Student: The target is a putative pterin-4-alpha-carbinolamine dehydratase: MKTLTEEQIKERLEKLEYWDLEEGFLVTSLDFKDFADAFAMMTRIAFEAEALQHHPEWSNVYNNLTIRLNTHDADGITEKDFKLATRIEEIIKG

The starting nanobody, numbered sequentially along its chain, is: DVQLVESGGGLVQAGGSLRLSCAASGFTSSSIYMYWGRQAPGKGREWVSGINIRIDATAYAKSVKGRFTISRDNAKNTLYLQMNNLKPEDTALYYCARRVSPETDPDYWGQGTQVTVSS

Computed backbone of the complex, before any changes:
Amino acid sequence: MKTLTEEQIKERLEKLEYWDLEEGFLVTSLDFKDFADAFAMMTRIAFEAEALQHHPEWSNVYNNLTIRLNTHDADGITEKDFKLATRIEEIIKG
Amino acid sequence: DVQLVESGGGLVQAGGSLRLSCAASGFTSSSIYMYWGRQAPGKGREWVSGINIRIDATAYAKSVKGRFTISRDNAKNTLYLQMNNLKPEDTALYYCARRVSPETDPDYWGQGTQVTVSS
């Protein structure tokens, strides 16, 4: 799996709204109405991550869900990260 | 008729606050994503903040997180952007927009309201 260059990452990020590049990760922070909605969204995302066989580093505190994506084995950002990021953005937007 | 009408812009000193409003009409229940964008003079459009209006899921651009808050009033069909601790680099035409469907482009967006932040 090839890592993307910074130019390739920048170009791909122009097509996404929710994601930023921070310290080698694609990062987003989402706020929900309450914990139940945040947890329901995590569950929805978990099924997509499993289908792609690519899993996020993430944390949830009450109504906030922070998601960080990279490809650990490649020590960088790959197409898998953007596939999951795109899918997550589609799910959140409805 | 589908309409988005922004208001609440103006001139404010750095460190100040403004609250933008976007009155929406003519939309069907099938469109659940709304957002604020901005365009500074001589620059491209920048996404600022978005909300899924069914579940109130919100997100913010890094440059405004912690300072701006998106919200809505379903009874008035109005989207808000509360802008605090404003900086000169926030100077821009602010517009609200509504995504109709992932399959149907383009998004609907309004004419915008000008925000000017003086130092």

Tutor: All structures and binding changes here come from computational prediction, not laboratory measurement.

Student: What does I55L/A59H do to the nanobody?

Tutor: Predicted affinity falls sharply. In the starting design, binder A59 rests against target Y18, while binder I55 grazes target F32, K33, D37 and M41. The variant cannot be placed reliably, so its contacts are unknown. The starting design remains our template.

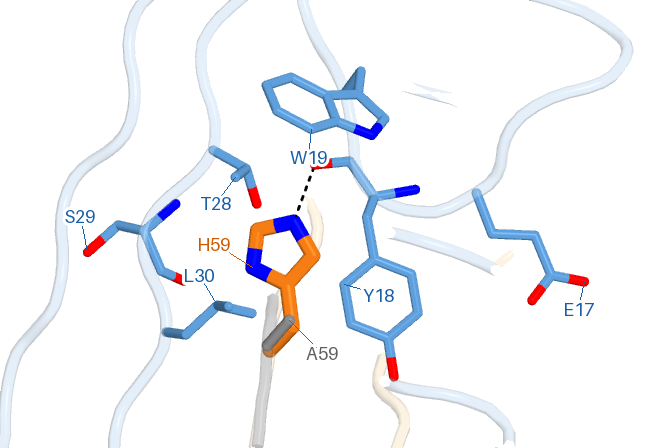
A59H is shown near target Y18 and L30, with the old side chain gray, the new one orange and target residues blue. Each close-up shows one of several predicted models, with close polar atoms joined by dashes; the text counts only contacts that most of the models share.

Student: What about I32P/D56G?

Tutor: The calculation strongly favors it, and it becomes the template. Both positions keep their contacts: binder 32 against target G94, and binder 56 lightly against target D31, F32 and K33. Elsewhere, binder S31 gains hydrogen bonds to the backbone of target K93 and G94, and binder I55 gains a backbone hydrogen bond with target K33. Binder K62 and K65 lose their links to target E22 and S29. Proline may stiffen CDR1 and glycine may let CDR2 settle, but neither mutation is tested alone.

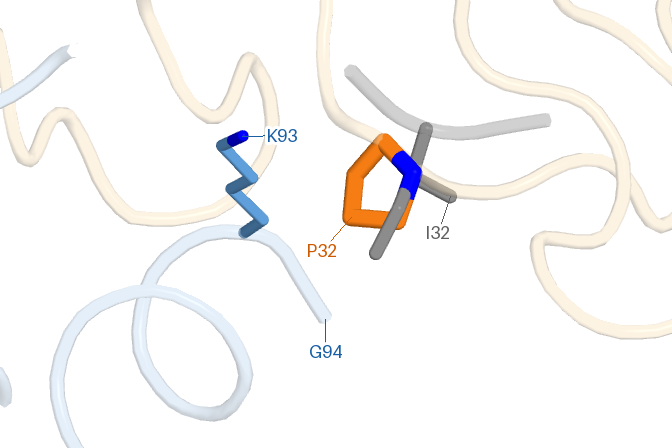
I32P is shown with target K93 and G94.

Student: How does A59I/R99D fare?

Tutor: It is heavily disfavored. Isoleucine reaches target L30 as well as Y18. However, binder R99 in this template forms a salt bridge with target E90, lies against K93 and hydrogen-bonds to the G94 backbone, whereas aspartate only brushes K93. Binder S31 also loses its hydrogen bonds. A negative charge probably suits the neighborhood of target E90 poorly.

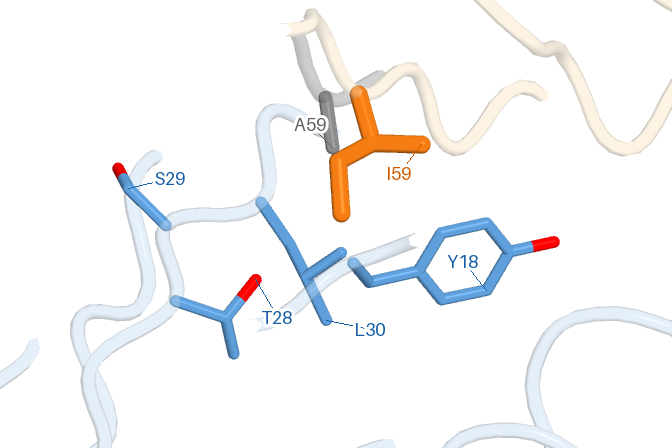
A59I appears beside target Y18 and L30.

Student: And I51L/N52L/A57W/R99S?

Tutor: Predicted affinity drops steeply, leaving no dependable model of the complex. In the template, binder N52 hydrogen-bonds to the backbone of target I92, which a leucine side chain cannot do. Binder A57 sits against target F32, where tryptophan may not fit, and serine cannot replace the arginine's salt bridge.

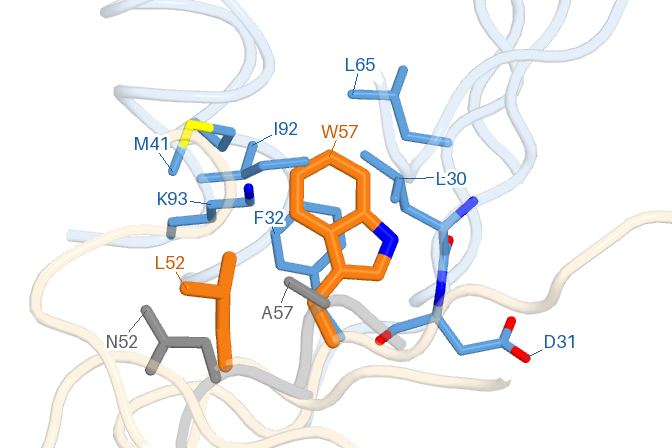
A57W and N52L are overlaid on the template's pose near target D31, F32 and I92.

Student: What happens with P32L/R54Q/I55D/T58Q?

Tutor: This variant is strongly disfavored, and its placement is uncertain. The template's I55 lies against target F32 and D37, so aspartate would put a charge beside an aromatic ring and another acid. That is a plausible cost, though the proline touching target G94 is also replaced.

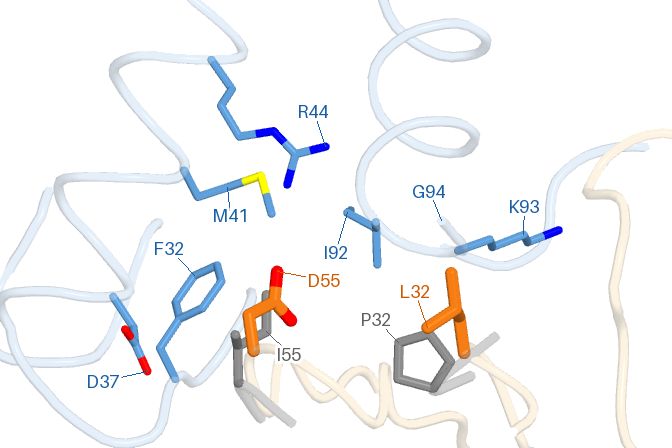
I55D and P32L are drawn with target F32, D37 and G94.

Student: How about S31T/G50V/I55L/G56S?

Tutor: There is a large fall in predicted affinity, with no trustworthy pose. Binder G50 skims target Y18, and binder G56 skims target residues 31 to 33. Adding side chains there might crowd the interface or restrict the backbone, while threonine might disturb the hydrogen bonds of binder S31.

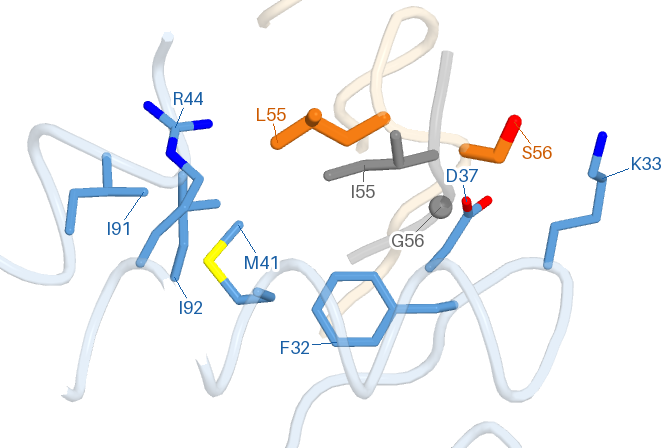
I55L and G56S appear near target F32, K33 and D37.

Student: What does Y33K/G50F/G56Y/T58H give?

Tutor: The calculation disfavors it by a wide margin. Binder Y33 normally hydrogen-bonds to target E17 and nestles against target Y18 and K93. Lysine lacks that aromatic surface, and both glycines become bulky. Without a reliable pose, these remain possible causes only.

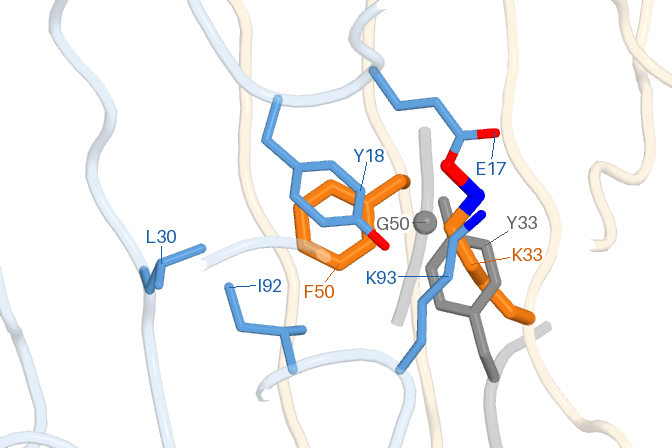
Y33K and G50F are shown with target E17, Y18 and K93.

Student: And S29F/P102K?

Tutor: Predicted affinity falls a long way. Neither binder position touches the target consistently, before or after. Binder R99 loses its hydrogen bond to the backbone of target G94, but the contacts hardly explain so large a fall.

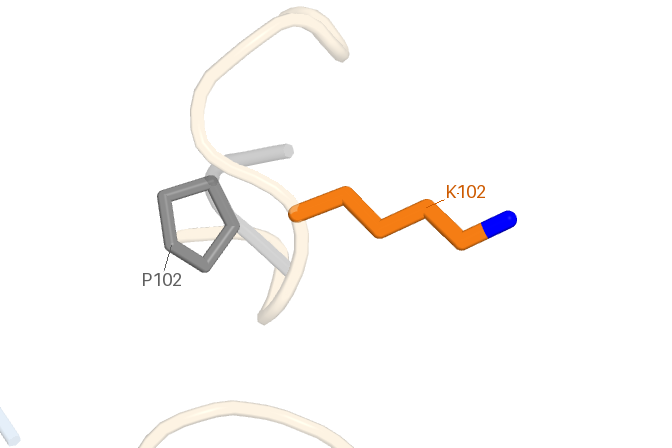
P102K is shown with no target residue close enough to draw.

Student: What is the result for G50F/T58K?

Tutor: It is strongly disfavored. Where glycine only grazed target Y18, phenylalanine presses against Y18, L30 and I92, and binder 58 keeps its backbone bond with target D31. But the nanobody shifts. Binder R54, K62 and K65 gain polar contacts, while binder S31 and P32 lose their hold on the target's C-terminus. The added bulk may be levering CDR1 away.

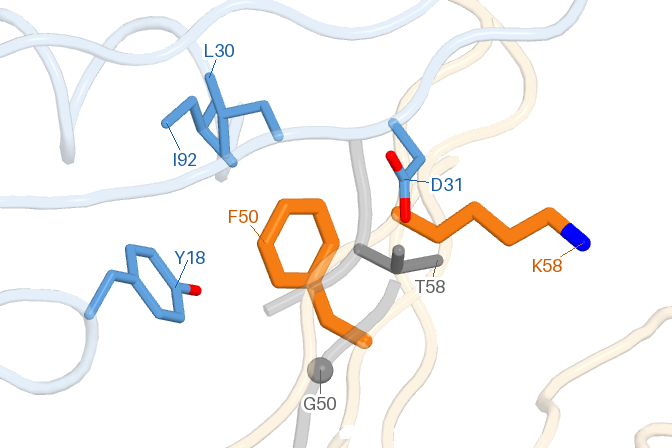
T58K and G50F appear with target Y18, L30, D31 and I92.

Student: How does I51V/N52D/I55F/G56E compare with the template?

Tutor: Its predicted affinity is far lower, and no clear binding arrangement emerges. Aspartate cannot donate the hydrogen bond that binder N52 makes to the backbone of target I92. Glutamate at binder 56 would also bring negative charge near target D31, so either could contribute.

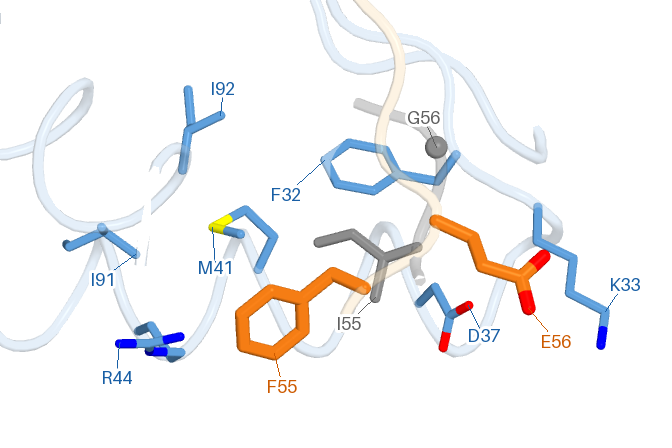
I55F and G56E are drawn beside target F32, K33 and D37.

Student: What about Y33K/A57V?

Tutor: This pair is heavily disfavored, with no reliable pose. Besides touching target F32, the template's A57 uses its backbone to hydrogen-bond with target Y18 and D31. Branched valine may hinder that close approach, although losing binder Y33 could matter as much.

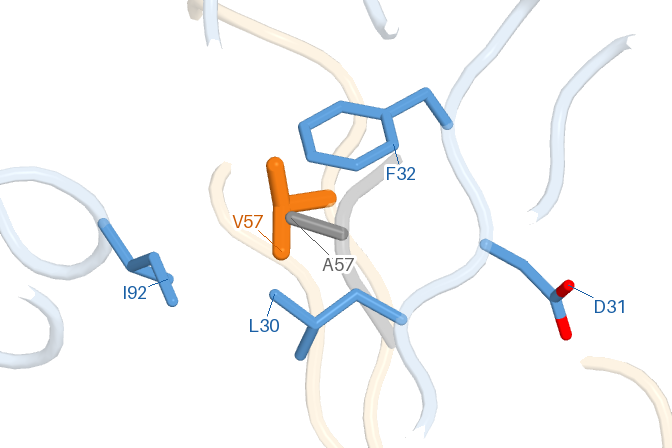
A57V is shown among target L30, D31, F32 and I92.

Student: What comes of S31E/R54E/A59L/R99K?

Tutor: Predicted affinity falls sharply. Leucine extends the contact with target Y18 to L30 and I92, but binder positions 31, 54 and 99 no longer touch the target consistently. Lysine keeps arginine's charge without keeping the salt bridge to target E90, suggesting that reach and hydrogen-bonding geometry matter too.

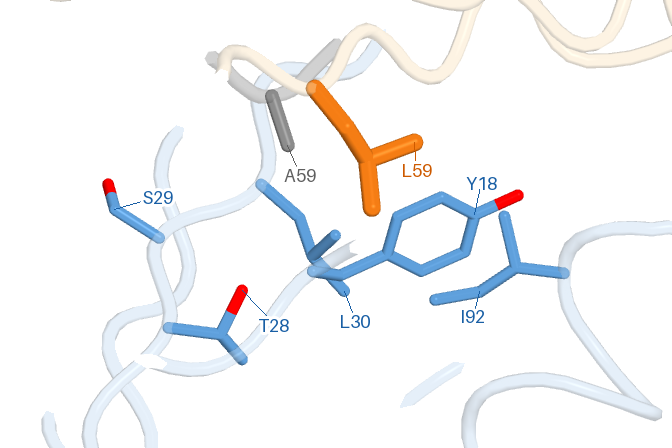
A59L appears with target Y18, L30 and I92.

Student: And I55V/R99Y?

Tutor: The calculation strongly disfavors it and cannot settle on a placement. Valine offers less surface than isoleucine to target F32 and D37, and tyrosine cannot form a salt bridge with target E90. Their effects cannot be separated here.

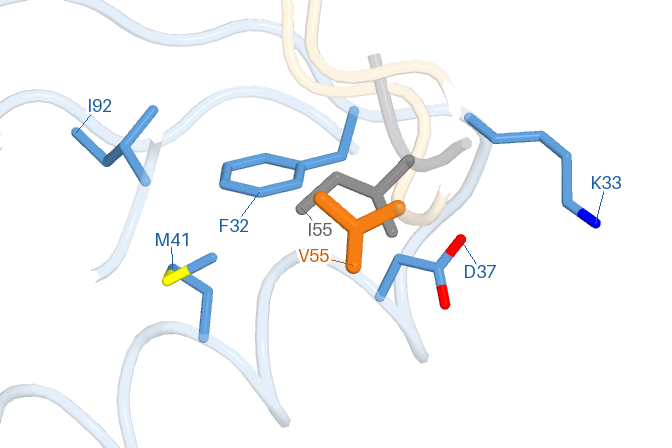
I55V is drawn near target F32, K33 and D37.

Student: How does Y33H/A57W do?

Tutor: Predicted affinity drops greatly, and the new contacts are uncertain. Histidine may not reach target E17 as tyrosine does, while tryptophan would need much more room than alanine beside target F32.

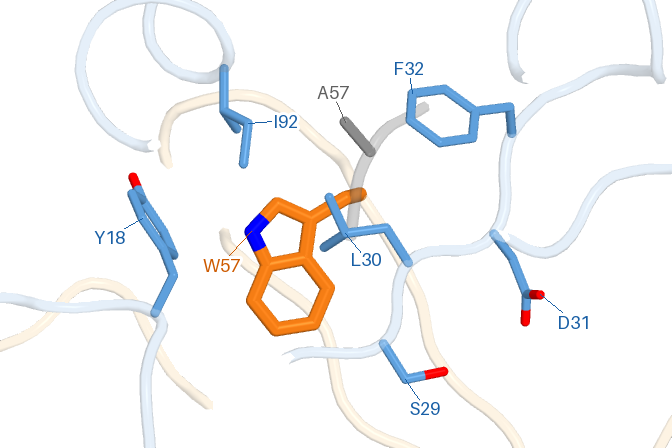
A57W is shown beside target Y18, D31 and F32.

Student: What about R54G/G56Y/A57H/T58W?

Tutor: It is disfavored by a large margin, without a credible pose. In the template, binder A57 and T58 both pair with the backbone of target D31. Three consecutive rings might keep this stretch from lying along the target's strand.

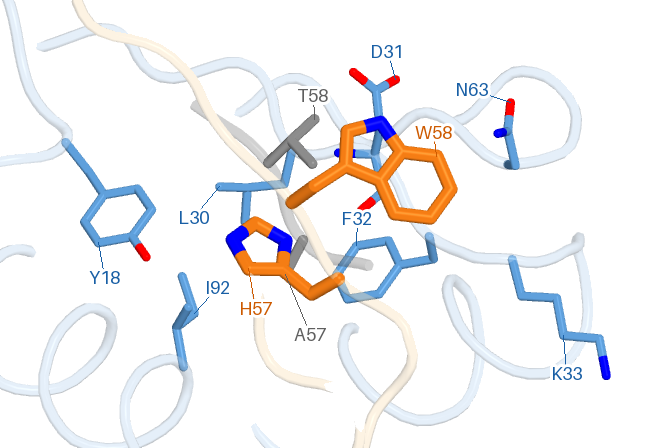
A57H and T58W appear with target L30, D31 and F32.

Student: What does A59H/R99A do?

Tutor: It lowers predicted affinity steeply. Alanine cannot maintain the arginine's bonds to target E90 and G94, and histidine may crowd target Y18. Both ideas rest on the template's contacts, since the variant's position is unresolved.

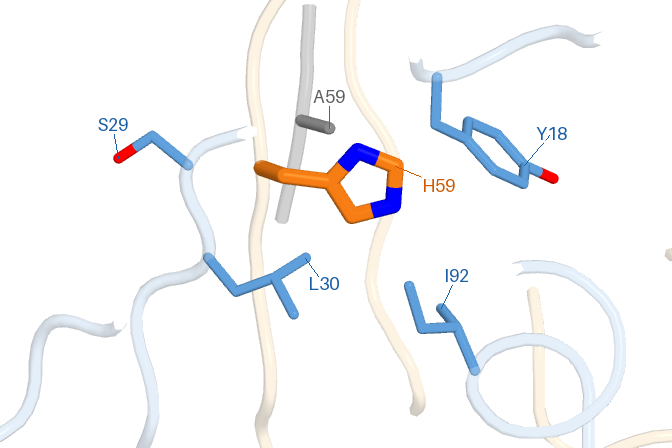
A59H is drawn with target Y18, S29, L30 and I92.

Student: And S29F/R54D/P102K/D107H?

Tutor: Predicted affinity rises, and this variant becomes the template. Binder K102 now rests on target G94, a contact proline lacked. Binder 54 loses its light touch on target K33, while binder 29 and 107 still make no lasting contact. Binder N52 gains a hydrogen bond to the backbone of target K93 as binder S31 loses its own. Binder K62 regains its salt bridge with target E22, and binder I55 gives up its packing on target F32 and bond with K33.

Since S29F/P102K alone is strongly disfavored, adding R54D/D107H makes the difference in this background. The effect may be indirect, as neither new residue steadily contacts the target.

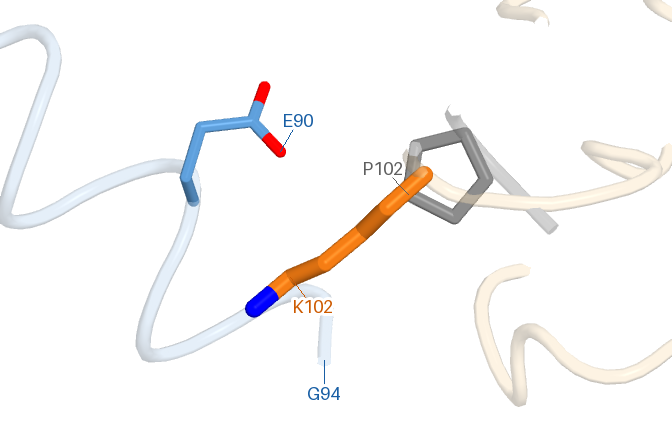
P102K is shown with target E90 and G94.

Student: Which design is best overall?

Tutor: The one carrying S29F/I32P/R54D/D56G/P102K/D107H. Its predicted affinity is far above the starting design's, and its interface is modelled with confidence. Its sequence is: DVQLVESGGGLVQAGGSLRLSCAASGFTFSSPYMYWGRQAPGKGREWVSGINIDIGATAYAKSVKGRFTISRDNAKNTLYLQMNNLKPEDTALYYCARRVSKETDPHYWGQGTQVTVSS

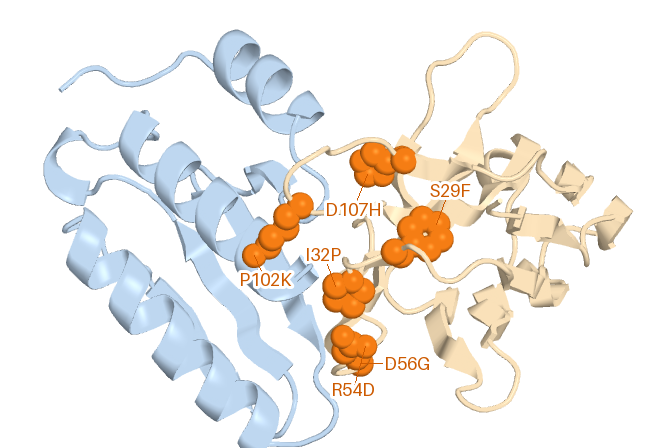
The whole final complex shows the target in pale blue and the binder in pale orange, with side chains that differ from the start as orange spheres.

Student: So what does this target want from a binder?

Tutor: The predictions favor aromatic binder residues Y33 and W47 against target E17 and Y18. At the target's C-terminal end, they favor a hydrogen-bond donor at binder 52 for the I92 and K93 backbone, arginine at binder 99 for target E90 and G94, and binder P32 and K102 against that glycine. Along the target's strand, they favor small binder residues G56, A57 and A59, with binder T58 pairing with the backbone of target D31. Binder K62 and K65 add salt bridges to target E22 and D31.

Every variant that replaces binder Y33, N52, I55 or R99, or enlarges binder G50, G56, A57 or A59, is disfavored. Those mutations always come with others, so individual blame is uncertain, but the predictions favor keeping these residues and avoiding extra bulk, even where it adds contacts.